The target is an oxidoreductase-like domain-containing protein from Neisseriaceae, possibly just one domain of it: MDTTLKTKAEALLGEPLLNDPVRPESWECCGSDCGDACIQTIYRDEKARYDAQQKKLQSLNLSEGG

The starting binder is a nanobody (VHH): QVQLQESGGGLVQPGSSLRLSCAASGFTSDDYIEHWVRQAPGKGPEWVSSIRVKTGRINYATSVKGRFSISRDNPSKTLYLQMNSLRPEDSAVYYCARYDRVEDDGNSTFKYYRGQGTQVTVSS

Here is the predicted structure of the unmutated complex.
């Protein structure tokens, strides 16, 4: 996304743009029972935030400039 | 530029102690997880311990609980692993690792970072 579109998007969202989080490797801390100390929990939460922001961006009229 | 650098490995006898260090630089987040993982020859990676820096939550693998202790000096951004009562099965390359937010092109990105590792050999 170029700088002009980024500035417009952030103004309309009221928040900074996120990048797609990089998926961690498949091996995990303590299996599935680490709670908030497991990297898979952080990845899942950040992926959900990114996906939600992408849906908001799709509803914005950003492509009219290009 | 972000960097993780492990040190403190060596060749020791069973029952000995070692303290591993991991120096972190270039990271800007205040909410992230740092871990120690290890990989023995011919085996897949094995998680050892983690700390969530914002909450102080700590977890250990059952194979090391009671013998290993993870800690972090937040001002120096240094992660430690104190390894006591070392056994031959603890021999591995030990990596510090971090899954954390980084500013990339003005955007925040979560990425997995791992150091180059430090060798621990417990000789029987």
């Amino acid at each position: 996304m170029d700088t002009t579109l980024k500035t417009k998007a952030e103004a309309l969202l009221g928040e900074p743009l996120l990048n797609d989080p990089v998926r961690p490797e498949s091996w995990e801390c303590c299996g599935s029972d680490c709670g908030d100390a497991c990297i898979q929990t952080i990845y899942r939460d950040e992926k959900a935030r990114y996906d939600a922001q992408q849906k908001k961006l799709q509803s914005l009229n950003l492509s009219e400039g290009g | 530029q972000v960097q993780l650098q492990e040190s403190g490995g060596g060749l020791v006898q069973p029952g000995s102690s070692l303290r591993l260090s991991c120096a972190a630089s270039g990271f800007t987040s205040d909410d992230y997880i740092e871990h120690w993982v290890r990989q023995a020859p011919g085996k897949g990676p094995e998680w050892v311990s983690s700390i969530r820096v914002k909450t102080g939550r700590i977890n250990y693998a059952t194979s090391v609980k009671g013998r290993f202790s993870i800690s972090r000096d937040n001002p120096s951004k240094t992660l430690y692993l104190q390894m006591n009562s070392l056994r031959p099965e603890d021999s591995a390359v030990y990596y510090c690792a971090r899954y954390d937010r980084v500013e990339d092109d003005g955007n925040s990105t979560f990425k997995y970072y791992r150091g180059q590792g430090t060798q621990v050999t417990v000789s029987s």

The site centres on a long target loop, roughly Pro16 to Cys38, and the helix after it, which presents Ile39, Ile42, Tyr43 and Glu46. The binder's CDR3 runs along the early part of the loop and reaches the helix, CDR1 covers target Ile39, CDR2 meets target Asp36, and the framework rests against target Trp27. Numbering is sequential along each chain, with no antibody scheme applied. All structures and outcomes here are computed predictions, and no binding has been measured.

## Candidate 1: G106N

Binder Gly106, in CDR3, only grazes target Lys6. With G106N introduced, predicted affinity holds steady. Asn106 finds no lasting partner, and small gains and losses nearby may cancel. The starting design remains the baseline, the best design so far.

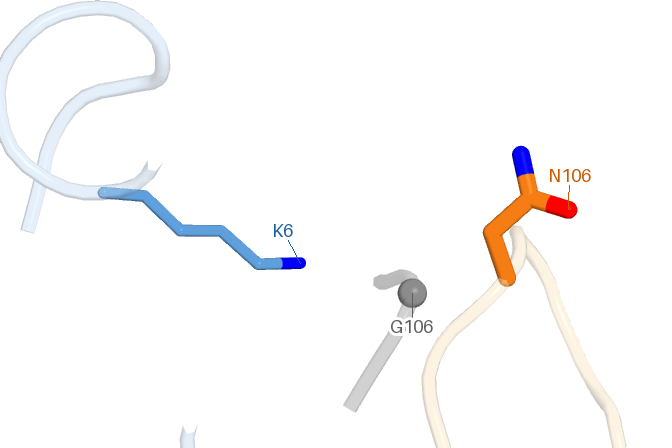
G106N beside target Lys6, with the old residue in gray, the new in orange and the target in blue. Only one of the repeated predictions is pictured each time, with dashes for its possible hydrogen bonds; the text goes by what most predictions agree on, which may be fewer bonds.

## Candidate 2: Y99M

Binder Tyr99, in CDR3, hydrogen-bonds to the target's Val22 backbone and nestles among its Pro24, Ile39, Ile42 and Tyr43. The Y99M change hurts predicted binding. The variant cannot be placed reliably, but methionine lacks both the ring and the hydroxyl that seem to suit this pocket.

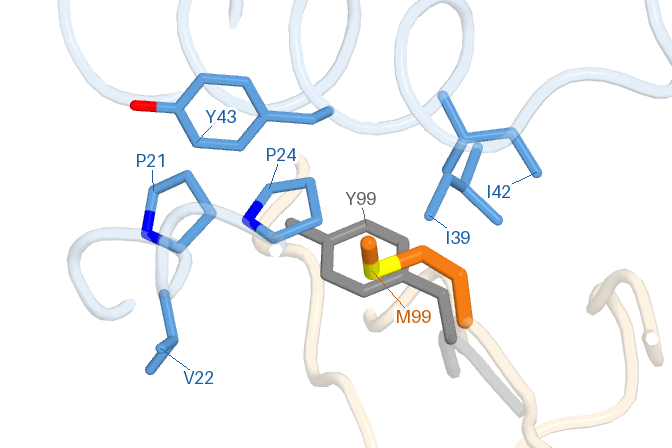
Y99M laid onto the earlier pose, near target Val22, Ile39 and Tyr43.

## Candidate 3: I33L and H35Y

In CDR1, binder Ile33 touches target Ala37, Cys38, Ile39 and Ile42, while binder His35 touches target Ile39. With both replacements, modelled binding comes out stronger than for the baseline, and both carry forward. The new residues keep those contacts except Cys38, and binder Thr55 gains a hydrogen bond to target Asp36. A better fit over this hydrophobic patch is plausible, though neither replacement can be credited alone.

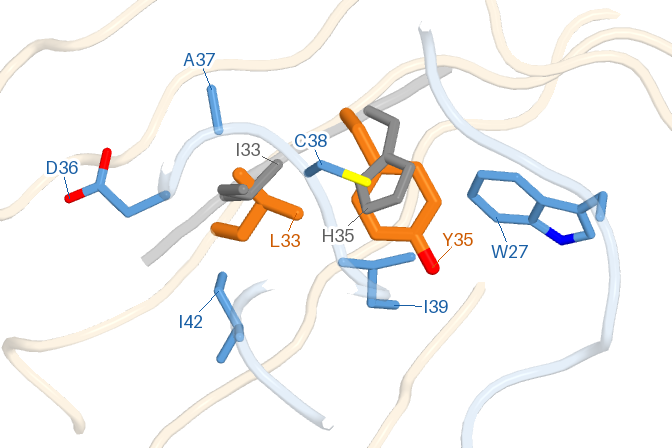
I33L and H35Y near target Ala37, Ile39 and Ile42.

## Candidate 4: R57G, Y99F and N107G

Binder Arg57 forms a salt bridge with target Asp36, binder Tyr99 bonds to the target's Val22 backbone, and binder Asn107 bonds to target Lys6 and Asn19. The variant is predicted to bind far worse. No dependable pose emerges, and removing polar anchors from three places at once may be why.

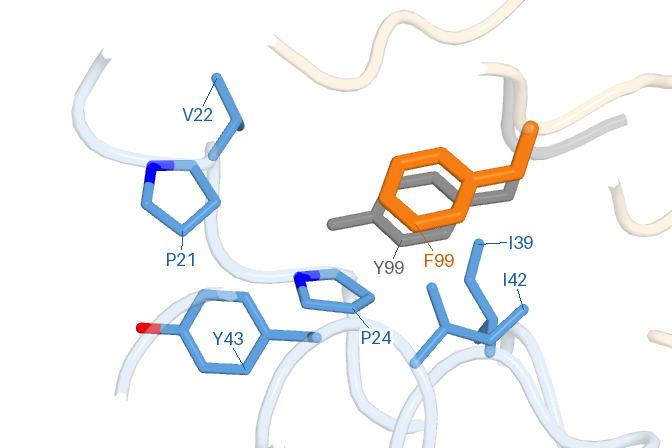
Y99F among target Val22, Ile39, Ile42 and Tyr43.

## Candidate 5: L33I, S108N and T109Y

Binder Leu33 covers the hydrophobic patch. In CDR3, Ser108 pairs backbones with target Leu17 and Asn19, and Thr109 hydrogen-bonds to the target backbone at Asn19 and Asp20. With these replacements, computed affinity falls sharply. The pose is uncertain, so crowding of the backbone pairing by larger side chains is only a guess.

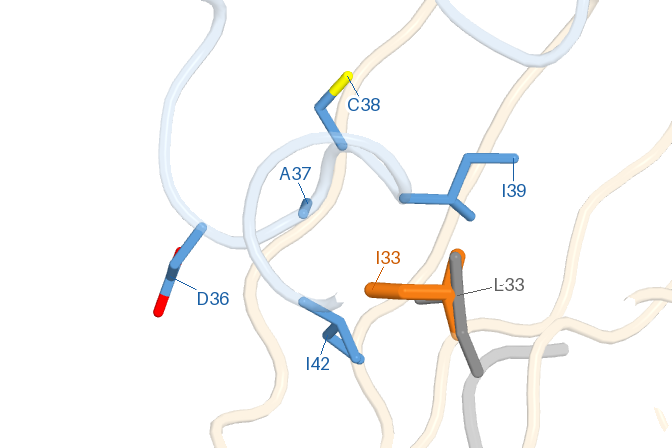
L33I beside target Ala37, Ile39 and Ile42.

## Candidate 6: R101K

Binder Arg101, in CDR3, forms a salt bridge with target Glu46, despite the target's positive Arg49 nearby. The R101K change weakens modelled binding. Lys101 keeps the charge but holds no steady contact, suggesting that arginine's reach or its forked guanidinium group matters.

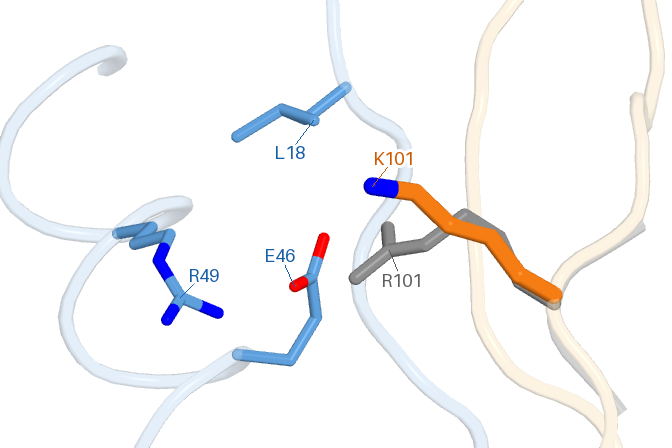
R101K near target Glu46 and Arg49.

## Candidate 7: R101P

Proline now replaces the same arginine, the partner of target Glu46. With R101P, predicted binding comes out weaker than for the baseline. Pro101 cannot make the salt bridge, a likely cause, and CDR2 also loses some contact with target Asp36.

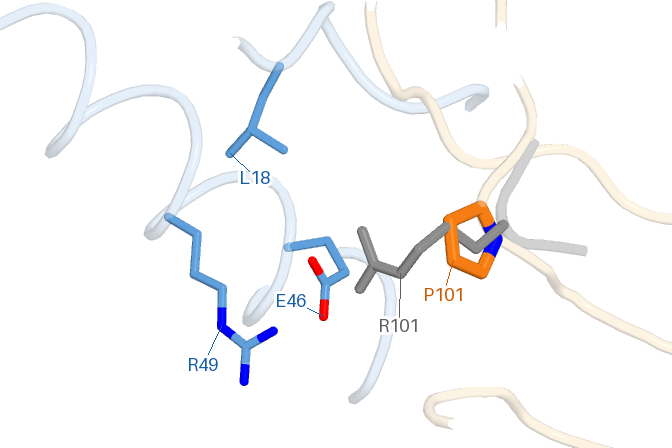
R101P with target Leu18, Glu46 and Arg49.

## Candidate 8: S50R, D104S and D105Y

Binder Ser50, in CDR2, hydrogen-bonds to the target's Ala37 backbone. In CDR3, the Asp104 backbone bonds to target Asn19, while Asp105 has no regular partner. This variant is expected to bind much worse. It has no trustworthy pose; arginine may be too bulky at position 50, but that replacement is not tested alone.

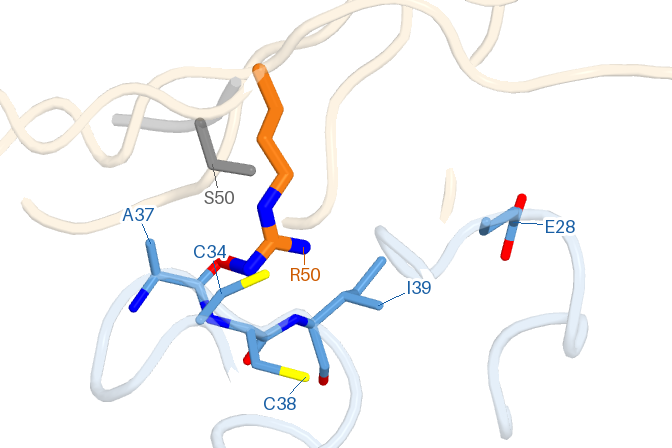
S50R near target Glu28, Cys34 and Ala37.

## Candidate 9: G106H

In the current baseline, binder Gly106 hydrogen-bonds through its backbone to target Lys6. With G106H introduced, predicted affinity drops. His106 keeps that bond, but binder Asn107 loses its own to Lys6, perhaps because the added side chain shifts the loop.

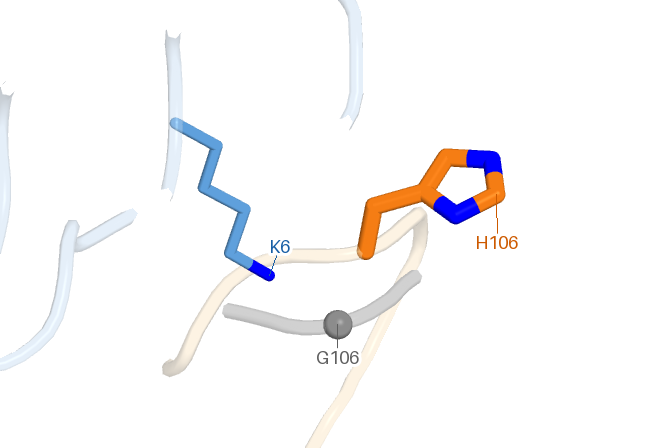
G106H beside target Lys6.

## Candidate 10: R101Y

Tyrosine takes the place of binder Arg101, opposite target Glu46. The change badly hurts computed binding. Tyr101 makes no stable contact, and although some contacts appear elsewhere, binder Thr55, Asp104 and Gly106 lose hydrogen bonds. The ring probably disturbs its surroundings as well as removing the salt bridge.

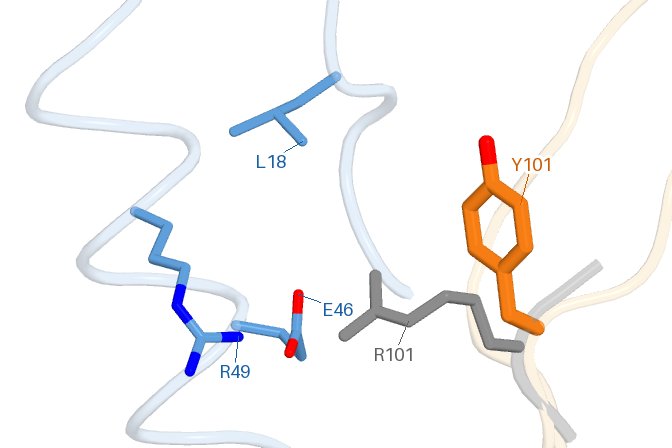
R101Y near target Leu18, Glu46 and Arg49.

## Candidate 11: D104N

Binder Asp104 meets target Asn19 through a backbone hydrogen bond. With D104N, modelled binding is weaker than for the baseline. The bond survives, so the contacts do not explain the result.

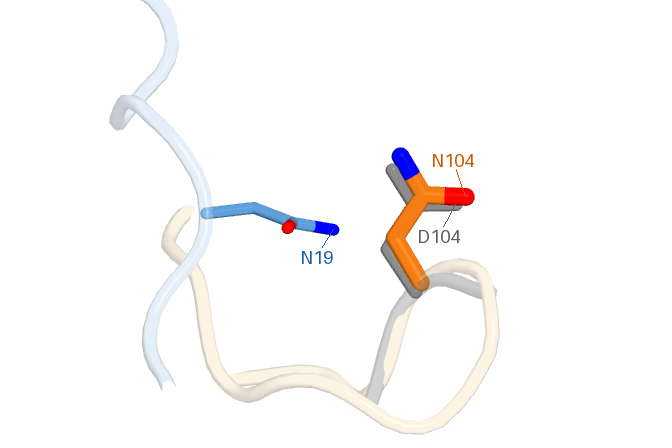
D104N beside target Asn19.

## Candidate 12: R57L

Binder Arg57, in CDR2, pairs with target Asp36 and leans on target Ala37. The R57L variant is predicted to bind about as well, and is not kept. Leu57 lies against Asp36 instead, so either that packing compensates or this salt bridge contributes little.

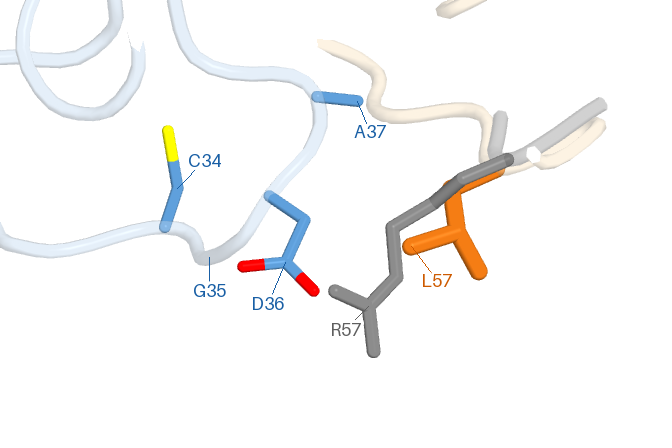
R57L near target Asp36 and Ala37.

## Candidate 13: L33K and Y99S

Binder Leu33 and Tyr99 both contact target Ile39 and Ile42. With L33K and Y99S introduced, computed affinity falls steeply. No convincing complex forms in the model. Putting a charge on a hydrophobic patch and removing a large ring could each contribute.

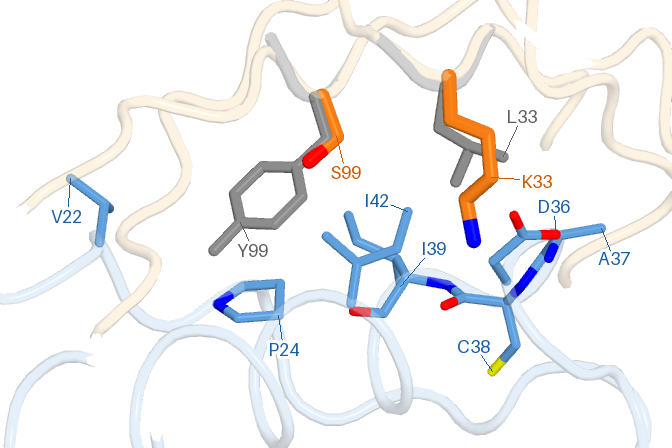
L33K and Y99S laid onto the earlier pose, near target Ile39 and Ile42.

## Candidate 14: T55S, N107R and F110M

Binder Thr55 bonds to target Asp36, and binder Asn107 to target Lys6 and Asn19. Binder Phe110 touches target Ile42 and Glu46 and pairs backbones with target Val22. The combined change helps predicted binding and becomes the baseline.

Ser55 and Met110 preserve their predecessors' hydrogen bonds, though Met110 leaves Ile42. Arg107 lies along target Leu17 to Asn19 and bonds to the Leu18 backbone. Its long side chain may suit this stretch, but the gain belongs to the set.

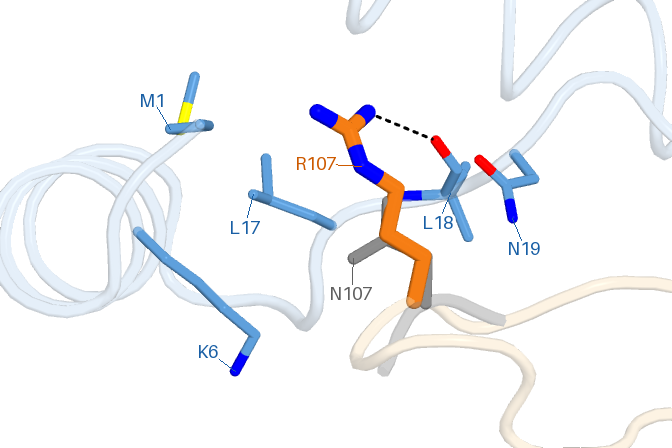
N107R alongside target Leu17, Leu18 and Asn19.

## Candidate 15: K54D and S108P

Binder Lys54, in CDR2, has no persistent contact, while binder Ser108 pairs backbones with target Leu17 and Asn19. With these replacements, predicted binding comes out below the baseline. Pro108 touches target Pro16 and Leu18 but loses the Leu17 bond, as expected for a residue without a backbone NH. Binder Arg107 also loses its hydrogen bond. These losses may be responsible, though the charge reversal could matter too.

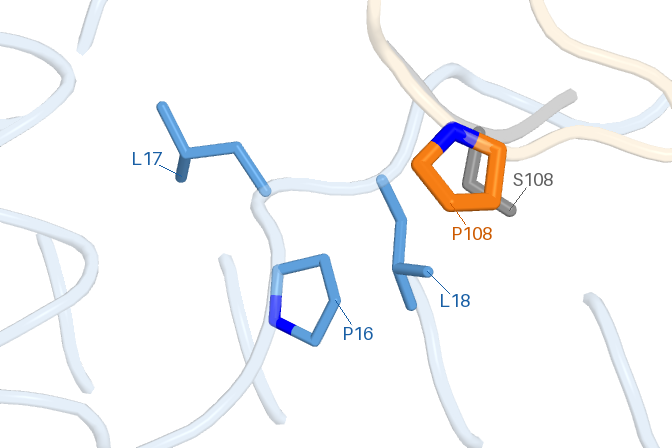
S108P beside target Pro16, Leu17 and Leu18.

## Candidate 16: N59Y, S108Y and K111W

Binder Asn59 bonds to the target's Cys34 backbone, binder Ser108 pairs with the target loop, and binder Lys111 rests on target Val22. The variant binds far worse in the model. Those contacts persist, and the tyrosines add packing against target Ala37 and Pro16. Binder Asp104 loses its bond to target Asn19, which hardly explains so large a drop.

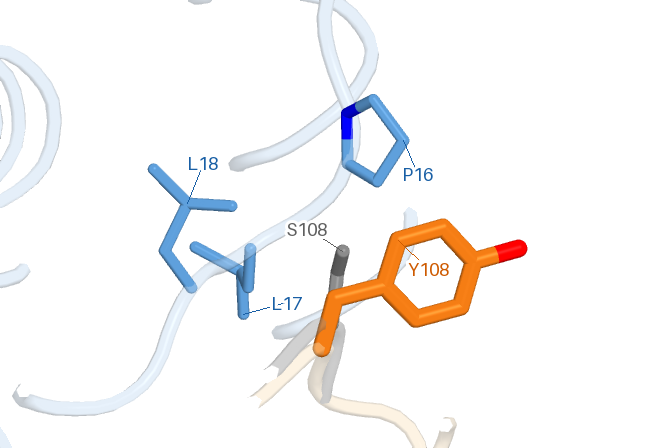
S108Y near target Pro16, Leu17 and Leu18.

## Candidate 17: Y35H, R107N and M110F

These replacements restore starting residues. Binder Tyr35 now hydrogen-bonds to target Glu28, while binder Arg107 and Met110 touch target Leu18 and Glu46, respectively. With the reversions, predicted affinity falls. His35 keeps target Ile39 but loses Glu28, and Asn107 and Phe110 resume their earlier contacts. Losing the Glu28 and Leu18 hydrogen bonds is a possible cause, but the effects cannot be separated.

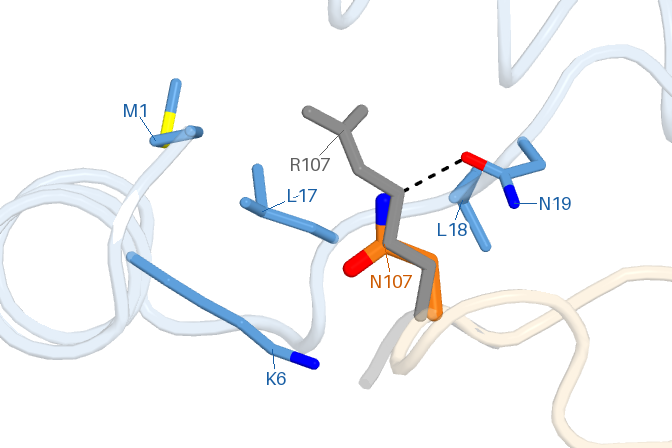
R107N near target Lys6, Leu18 and Asn19.

## Candidate 18: Y112K

Binder Tyr112, in CDR3, sits against target Val22 and Pro24. The Y112K change helps modelled binding and is kept. Lys112 retains the Val22 contact and adds a salt bridge to target Glu28, the likely source of the gain.

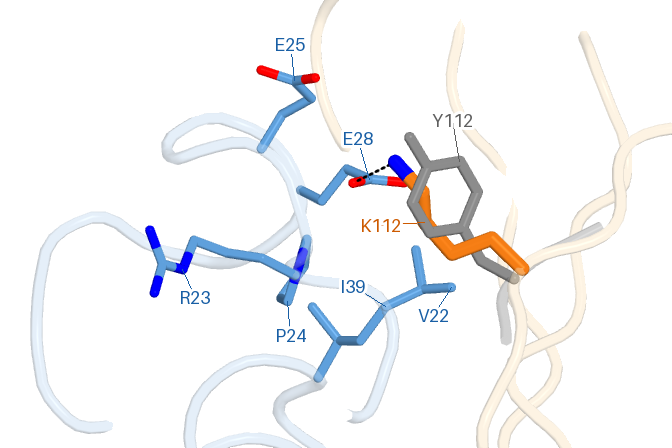
Y112K near target Val22, Pro24 and Glu28.

## The resulting design

The best design carries I33L, H35Y, T55S, N107R, F110M and Y112K: QVQLQESGGGLVQPGSSLRLSCAASGFTSDDYLEYWVRQAPGKGPEWVSSIRVKSGRINYATSVKGRFSISRDNPSKTLYLQMNSLRPEDSAVYYCARYDRVEDDGRSTMKKYRGQGTQVTVSS

It is predicted to bind far better than the start, with moderate confidence in the modelled interface.

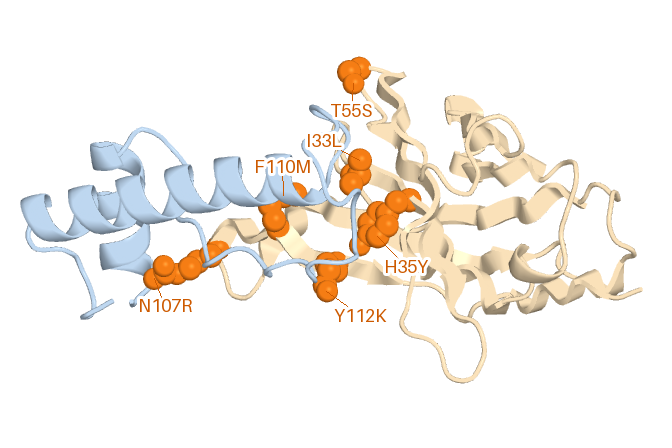
The final complex, with the target pale blue, the binder pale orange and the changed side chains as orange spheres.

The predictions favor a binder that covers target Ile39 and Ile42 with an aliphatic residue at position 33 and tyrosines at 35 and 99, while framework Val37, Pro45 and Trp47 support the target's Trp27 to Cys30 stretch. Around that core, they favor positive partners for the target's acids: arginine at 101 for Glu46, and lysine at 112 for Glu28. Binder position 57 is more tolerant, accepting arginine or leucine.

Along the target loop, the predictions favor intact backbone pairing through binder Ser108 and Met110, with Arg107 alongside, although the choices at 107 and 110 are supported only in combination. They argue against replacing binder Tyr99 or Arg101, and against asparagine at 104 or histidine at 106. More tentatively, since these come from grouped replacements, they disfavor charge at 33, proline at 108, and bulky side chains at 50, 108 or 109.